# Side-chain chemistry at a nanobody interface with an archaeal DUF3800 protein

The site on this archaeal DUF3800 domain-containing protein posed a problem of mixed chemistry: its helices and loops placed hydrophobic side chains beside charges of both signs. A binder had to cover the former without burying the latter unpaired.

Target sequence: MDLDGYNDTTTSFFTLDACDGELATQIMRVLSLNKDEIESSWKQLLSDFPKIETRLRTQGIETPDVRMSINWDDAMILFTCSLEINNQQRPIQLGEQLSKERFGRFPWGNGSATKYLIEFLRPNKSLKDSKEAYDGMMKLIVKLDSFCQSEPLGDAKYANGLGGLTICGILDKNEAHELRKFFTGRMWSVSADEPLDGGVRDAIKHLVLILKSAERRGLGVMLRSHS

Starting nanobody (VHH), 124 residues: QVQLQESGGGLVQAGGSLRLSCAASEHDSRIVLSGWFRQAPGKEREFVAAIELKYGITYYADSVKGRFTISRDNAKRTQYLQMSSLKPEDTAVYYCAAARLFWDLDEPEDYNYWGQGTQVTVSS

Predicted starting complex, target first:
């Protein structure tokens, strides 16, 4: 199935970006705090991870250690500070074609391949301990799909400063590696009710290619949606 | 601010059943995970069960698998823990909790909101 060939512009388009998943986790724990708790934790976070301050200053932020002074939404902060970049300050490519590093627009579930997998993956009951392995795999898919909240983080139409992207979820390098192992292992099967012939297999094949690229580089992955 | 309130605890004989409820005082669309923890005297608070709210996927500690069922009311502001085949070892204060991040579902520090707890005592 060609994920790039689906021509329904009313559905979401999805990308997977290389990220520092452990740093992303620490950033999100702080950003999810209530307003009266956030500033001290934010200052401590920048002290513990100088990379954050560097990234924000490079973008012209004059007081990066004061969260309320940064007129960006949480998604833009998370993306900017955790995205993995190469020596030329460009995002690390996880695919072989620039226009196809993107996860694409899946022809079901408003474009979401991860939602399709959540709906139509099943345990491989012919294997010992398949239920436990399936539960572990499903936990990682759900975390990639919606780790931050029930809706994607960020606002594509954010008007109060810098925004305009949305983040679905993040896996750190170990989680990405474990998910790839579950997929390439024989621990799953496909629901008899699958609406797209070969859809689960195709979504897994594409995701495995991206996860292997991240794994080779020791990187996490961030799923973003684009409306 | 969201406040959680447990109910349904009490004394029950071994082999019996009990249903705990957890009501939220208001809706918070940022909550992605609801769960139950328990704490027996002299022990650390331990994970019991959780339900992920977007897809309704449930998770259980090994010690309660097959005996306990977590569920959520259609109103989305009340969750339940159905406990069956209760053992004296299940005696504890049970806490409901909610999280804004789906991170480590069995780690108490990842939960933002907590109830005050309800006692469950299982007599032999």
């Amino acid at each position: 199935m060609d994920l790039d060939g689906y021509n329904d512009t009313t559905t979401s388009f999805f990308t997977l970006d290389a990220c520092d998943g452990e740093l992303a986790t620490q950033i999100m724990r702080v950003l999810s705090l209530n307003k009266d708790e956030i500033e001290s934790s934010w200052k401590q976070l920048l002290s513990d991870f100088p990379k954050i301050e560097t990234r924000l200053r490079t973008q012209g932020i004059e007081t990066p250690d004061v969260r309320m002074s940064i007129n960006w939404d949480d998604a833009m902060i998370l993306f900017t500070c955790s995205l993995e970049i190469n020596n030329q300050q460009r995002p690390i490519q996880l695919g072989e074609q620039l226009s196809k590093e993107r996860f694409g627009r899946f022809p079901w579930g408003n474009g979401s391949a991860t939602k399709y997998l959540i709906e139509f993956l099943r345990p491989n009951k012919s294997l010992k301990d398949s239920k436990e392995a399936y539960d572990g795999m499903m936990k990682l898919i759900v975390k990639l799909d919606s780790f931050c909240q029930s809706e994607p983080l960020g606002d594509a139409k954010y008007a109060n400063g810098l925004g305009g992207l949305t983040i679905c979820g993040i896996l750190d390098k170990n989680e990405a590696h474990e998910l790839r192992k579950f997929f390439t292992g024989r621990m799953w099967s496909v629901s008899a009710d699958e609406p797209l012939d070969g859809g689960v297999r195709d979504a897994i094949k594409h995701l495995v290619l991206i996860l292997k690229s991240a794994e080779r580089r020791g990187l996490g992955v961030m799923l973003r949606s684009h409306s | 601010q969201v406040q959680l309130q447990e109910s349904g605890g009490g004394l029950v004989q071994a082999g019996g059943s009990l249903r705990l409820s957890c009501a939220a005082s208001e809706h918070d669309s940022r909550i992605v995970l609801s769960g139950w923890f328990r704490q027996a005297p002299g022990k650390e608070r331990e994970f019991v069960a959780a339900i992920e709210l977007k897809y309704g996927i449930t998770y259980y500690a090994d010690s309660v698998k097959g005996r306990f069922t977590i569920s959520r009311d259609n109103a989305k502001r009340t969750q339940y823990l159905q406990m069956s085949s209760l053992k004296p070892e299940d005696t504890a204060v049970y806490y409901c909790a909610a999280a804004r991040l789906f991170w480590d579902l069995d780690e108490p520090e990842d939960y933002n909101y907590w109830g005050q707890g309800t006692q469950v005592t299982v007599s032999s």

All structures and interface effects described here were computed, not measured. Numbering runs sequentially along each chain and follows no antibody scheme. Each candidate carried edits to the binder and was compared with the parent sequence, the best design up to that point.

## p.Tyr55His

With p.Tyr55His, predicted binding went down sharply. In CDR2, Tyr55 had lain against target Ile118 and Asp145 and hydrogen-bonded to the latter. The histidine candidate could not be placed reliably on the target, perhaps because its shorter ring could not serve both partners. The edit was discarded.

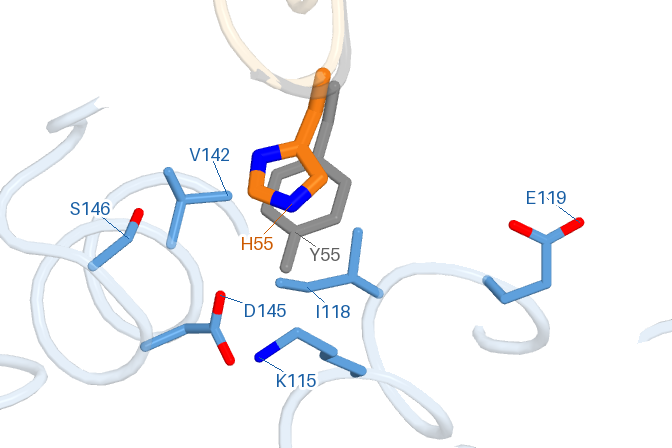
The p.Tyr55His site near target Ile118, Val142 and Asp145, with the old side chain gray, the new one orange and target residues blue. Only one of the repeated predictions is pictured each time, with dashes for its possible hydrogen bonds; only those that persist from model to model count as bonds in the text.

## p.Ser29Asp

For p.Ser29Asp, binding was expected to stay about level with the parent sequence. Ser29 in CDR1 had formed a backbone hydrogen bond to target Ser150, whereas aspartate only grazed target Gln149. That bond apparently mattered little, and serine was retained.

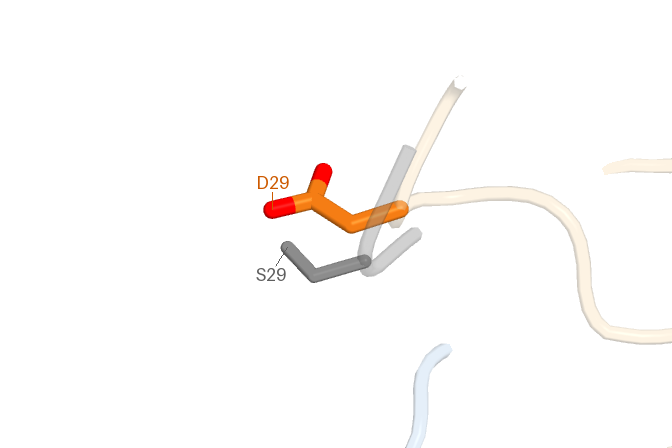
The p.Ser29Asp site, with no target residue near enough to be drawn.

## p.Leu105Arg

The p.Leu105Arg candidate was predicted to bind far worse. Leu105 in CDR3 had rested against target Lys139, and arginine left the binding geometry uncertain. Lysine offers a hydrocarbon stem to a nonpolar neighbor, but its tip would probably repel another cation. Leucine stayed.

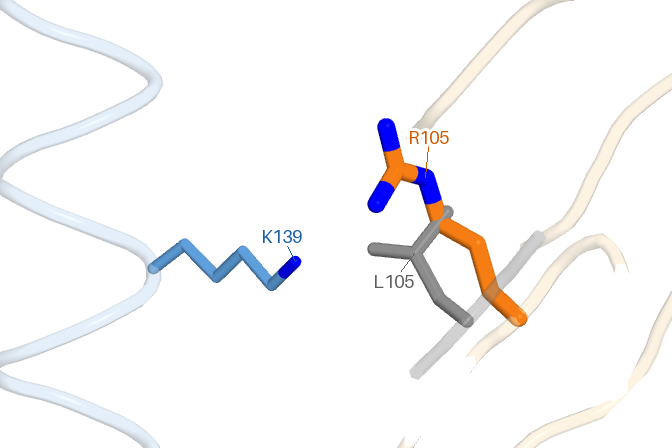
The p.Leu105Arg site beside target Lys139.

## p.Ile57Phe

Modelling classed p.Ile57Phe as affinity-enhancing. Ile57 in CDR2 had contacted target Met138, while phenylalanine also reached target Ile118 and Val142. The broader ring plausibly covered this hydrophobic patch more fully. Elsewhere, binder Leu101 gained contact with target Phe147, and binder Tyr55 lost its packing against target Asp145. This candidate became the parent sequence.

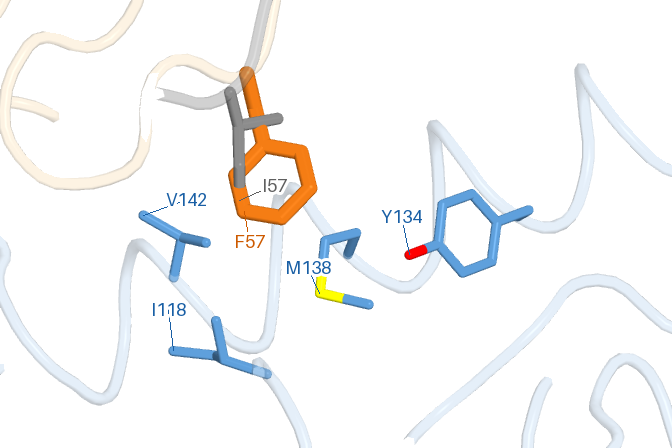
The p.Ile57Phe site among target Ile118, Tyr134, Met138 and Val142.

## p.Asn112Asp

Predicted binding fell steeply with p.Asn112Asp. Asn112 in CDR3 had hydrogen-bonded to the backbone of target Ser32. Aspartate made no persistent contact, and binder Arg100 lost its hydrogen bond to target Asn34. An amide can donate a hydrogen bond where a carboxylate cannot, which may explain the difference. Asparagine was kept.

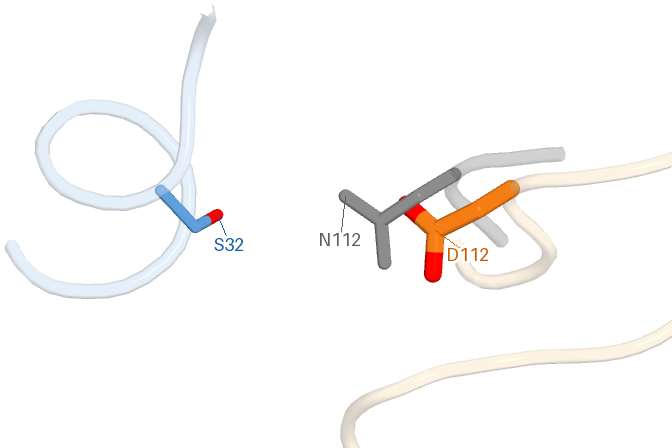
The p.Asn112Asp site beside target Ser32.

## p.Leu101Pro

With p.Leu101Pro, binding was expected to decrease greatly relative to the parent sequence. Leu101 in CDR3 had nestled against target Met28 and Phe147, and proline yielded no dependable model of the complex. Its ring offers less hydrophobic reach and may also have distorted the loop. The edit was dropped.

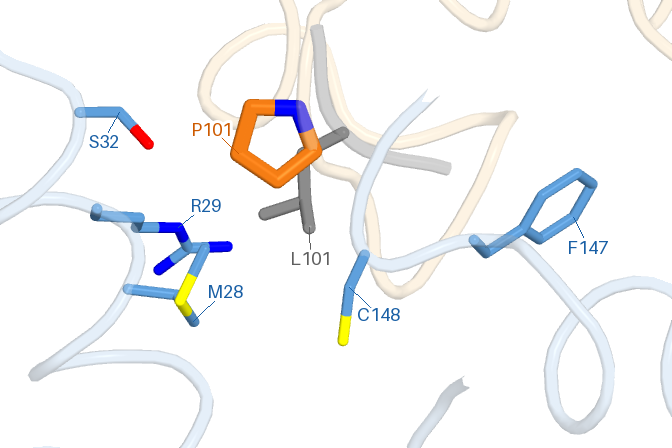
The p.Leu101Pro site near target Met28, Ser32 and Phe147.

## p.Tyr55Thr

For p.Tyr55Thr, the modelled interface bound far worse. In the parent sequence, Tyr55 lay against target Ile118 and Val142 while hydrogen-bonding to target Asp145. With threonine, the binder's placement was unresolved. A hydroxyl so close to the backbone probably could not stand in for tyrosine's, and the candidate was set aside.

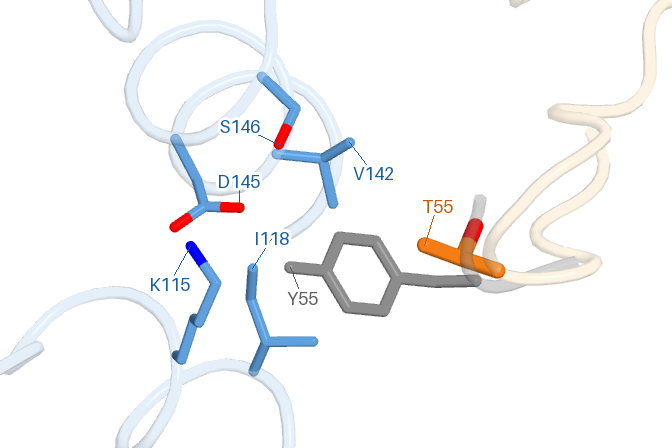
The p.Tyr55Thr candidate superposed on the parent's pose, near target Ile118, Val142 and Asp145.

## p.Leu101Asp

The p.Leu101Asp edit was predicted to be strongly affinity-lowering. Leucine's contacts with target Met28 and Phe147 gave way to an uncertain complex. Burying a carboxylate against these nonpolar residues would likely cost hydration with little in return. The parent sequence was unchanged.

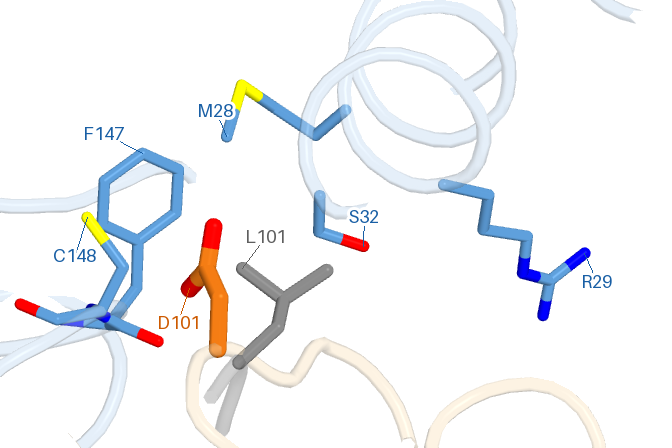
The p.Leu101Asp candidate superposed on the parent's pose, near target Met28, Arg29 and Phe147.

## p.Tyr59Arg

Computed binding dropped markedly with p.Tyr59Arg. Tyr59 in CDR2 had leaned on target Lys139, and the arginine candidate found no trustworthy docking arrangement. As at binder position 105, a positive charge beside this lysine was the likely difficulty. Tyrosine remained.

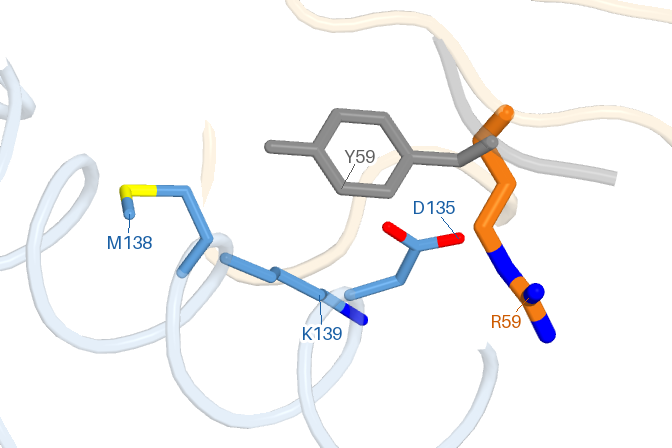
The p.Tyr59Arg site near target Asp135, Met138 and Lys139.

## p.Tyr55Val

Binding of p.Tyr55Val was expected to fall far below that of the parent sequence. Tyrosine had bridged target Ile118, Val142 and Asp145, whereas valine left the complex poorly defined. Together with histidine and threonine, this suggested that neither a small ring, a hydroxyl nor hydrophobicity sufficed alone. Tyrosine was again retained.

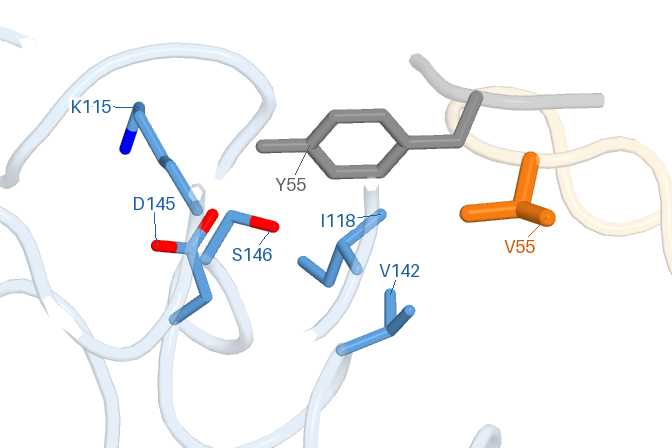
The p.Tyr55Val site near target Ile118, Val142 and Asp145.

## p.Arg30Thr/p.Phe102Asp

The p.Arg30Thr/p.Phe102Asp candidate was modelled as binding much worse, and in a different orientation. In CDR1, Arg30 had grazed target Gln149, while threonine brushed target Ser126 and Leu127. In CDR3, Phe102 had contacted target Lys139, Val142, Lys143 and Phe147, with a main-chain hydrogen bond to Phe147, but aspartate held no lasting contact. Losing the ring was a plausible cause, although the edits were not separated. Neither was kept.

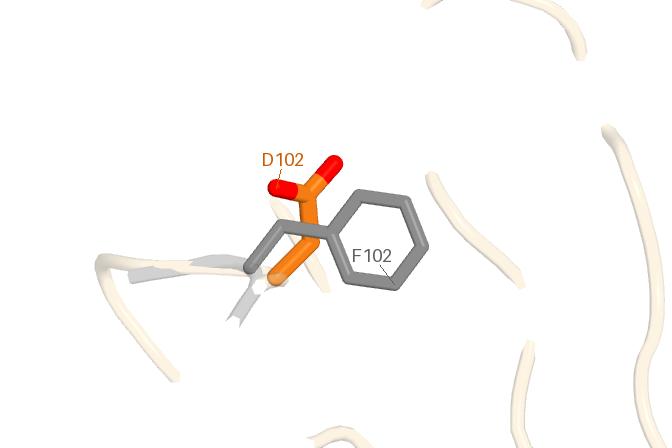
The p.Phe102Asp site with the old binder superposed on the new pose, and no target residue near enough to be drawn.

## p.Val32Thr/p.Trp103Glu

Modelling marked p.Val32Thr/p.Trp103Glu as strongly affinity-lowering. Val32 in CDR1 had touched target Cys148 and Gln149, and threonine kept only Gln149. Trp103 in CDR3 had lain against target Thr25, Lys143, Phe147 and Ile170, with a hydrogen bond to Thr25 and a backbone one to Lys143. Glutamate instead formed a salt bridge with target Arg29, while binder Asp104 lost both its own bridge to that arginine and its like-charge proximity to target Glu175. One ion pair thus seemed merely to replace another. Neither edit could be blamed individually, and both were discarded.

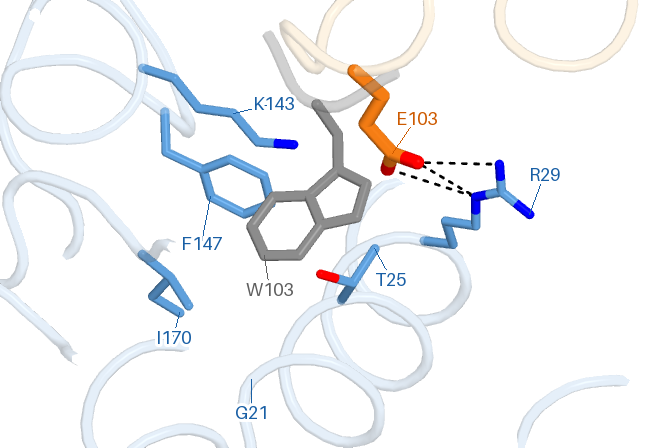
The p.Trp103Glu site near target Thr25, Arg29, Lys143, Phe147 and Ile170.

## p.Phe102Ile

With p.Phe102Ile, predicted binding went down substantially. Isoleucine retained target Phe147 but lost the ring's contacts with target Lys139, Val142 and Lys143, along with the main-chain hydrogen bond. Binder Lys54 gained a hydrogen bond to target Gln149, and contact with target Cys148 passed from binder Val32 to Leu101. These shifts apparently could not replace a broad, flat ring, so phenylalanine stayed.

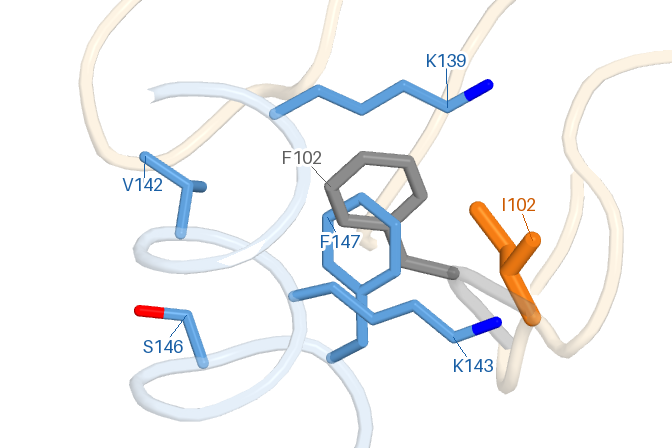
The p.Phe102Ile site among target Lys139, Val142, Lys143 and Phe147.

## p.Leu101Ile/p.Trp103Gly

For p.Leu101Ile/p.Trp103Gly, binding was expected to increase relative to the parent sequence. Ile101 kept target Met28 and exchanged Phe147 for Arg29. Gly103 gave up tryptophan's extensive contacts and only skimmed target Lys143. Binder Gln1 gained a hydrogen bond to target Asn34, binder Tyr55 and Arg100 settled against target Asp145 and Ser32 respectively, and binder Asp104 lost its salt bridge to target Arg29.

Glycine may have let CDR3 reseat, but the contacts did not clearly explain the gain, and neither edit could be credited alone. Tryptophan was evidently dispensable in this setting. Both edits were carried forward.

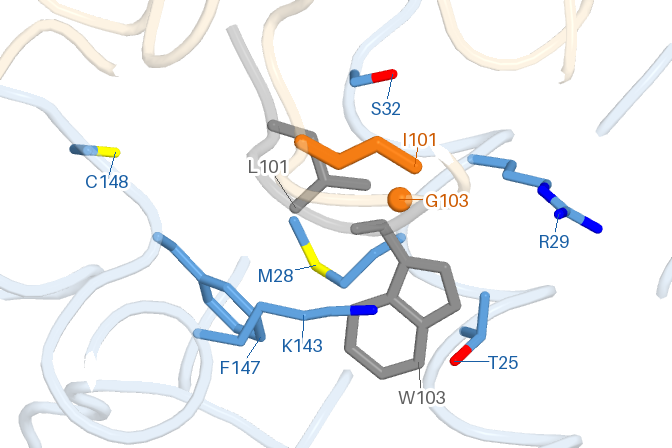
The p.Leu101Ile/p.Trp103Gly sites near target Thr25, Met28, Arg29, Lys143 and Phe147.

## p.Phe102Ala

The p.Phe102Ala interface was predicted to bind far worse. Phe102 had rested on target Lys139, Val142 and Lys143, with a backbone hydrogen bond to Lys143, whereas alanine touched only target Phe147. Like isoleucine, a methyl group presumably left the valine and lysine stems uncovered. The edit was not adopted.

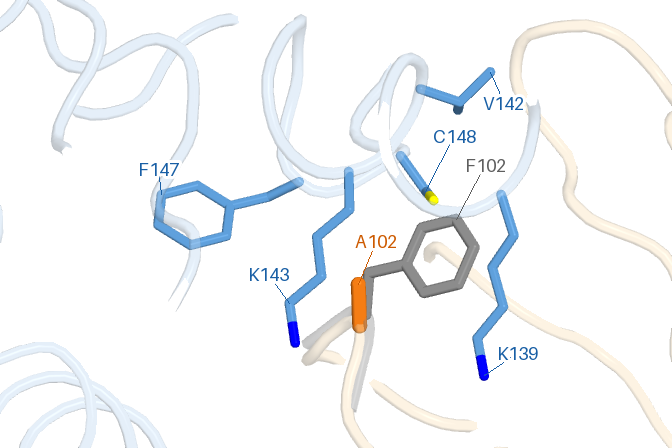
The p.Phe102Ala site among target Lys139, Val142, Lys143 and Phe147.

## p.Glu107Arg

The p.Glu107Arg edit was computed to be affinity-enhancing. Glu107 in CDR3 had made no consistent contact, while arginine lay against target Arg29 despite their like charges. Binder Asp104 regained its salt bridge to that residue, binder Lys54 hydrogen-bonded to the backbone of target Asp145, and binder Phe102 reached target Ser146. The bond from binder Gln1 to target Asn34 was lost. Arginines can stack when nearby carboxylates offset their repulsion, which may have happened here. The edit was retained.

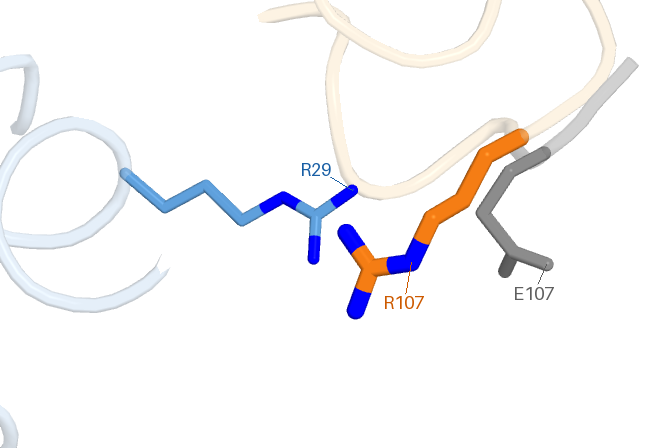
The p.Glu107Arg site beside target Arg29.

## The resulting design

The best design combined p.Ile57Phe/p.Leu101Ile/p.Trp103Gly/p.Glu107Arg. It was predicted to bind far better than the starting nanobody, and its interface was modelled with confidence.

Final sequence: QVQLQESGGGLVQAGGSLRLSCAASEHDSRIVLSGWFRQAPGKEREFVAAIELKYGFTYYADSVKGRFTISRDNAKRTQYLQMSSLKPEDTAVYYCAAARIFGDLDRPEDYNYWGQGTQVTVSS

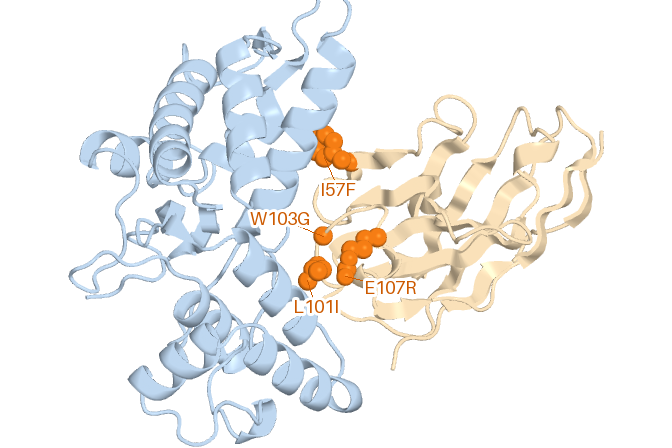
The final complex, with the target pale blue, the binder pale orange and side chains that differ from the start shown as orange spheres.

## What the predictions favored at this site

The predictions favored aromatic coverage of the target surface around Val142. Binder Phe57 spanned target Ile118, Met138 and Val142, and Tyr55 paired similar packing with a hydrogen bond to target Asp145. Binder Phe102 covered Val142 and the flanking Lys139 and Lys143. Smaller replacements at binder positions 55 and 102 fared poorly.

Binder position 101 suited a branched hydrophobic residue against target Met28, but not proline or aspartate. Position 103 did not need bulk, at least alongside Ile101. Position 112 favored a neutral amide over a carboxylate at the backbone of target Ser32.

Charge preferences were local. Binder Lys54 paired with target Asp145, and binder Asp104 and Asp110 with target Arg29, where Arg107 was also accommodated. Beside target Lys139, the predictions favored keeping binder Tyr59 and Leu105 uncharged and avoiding arginine at either position.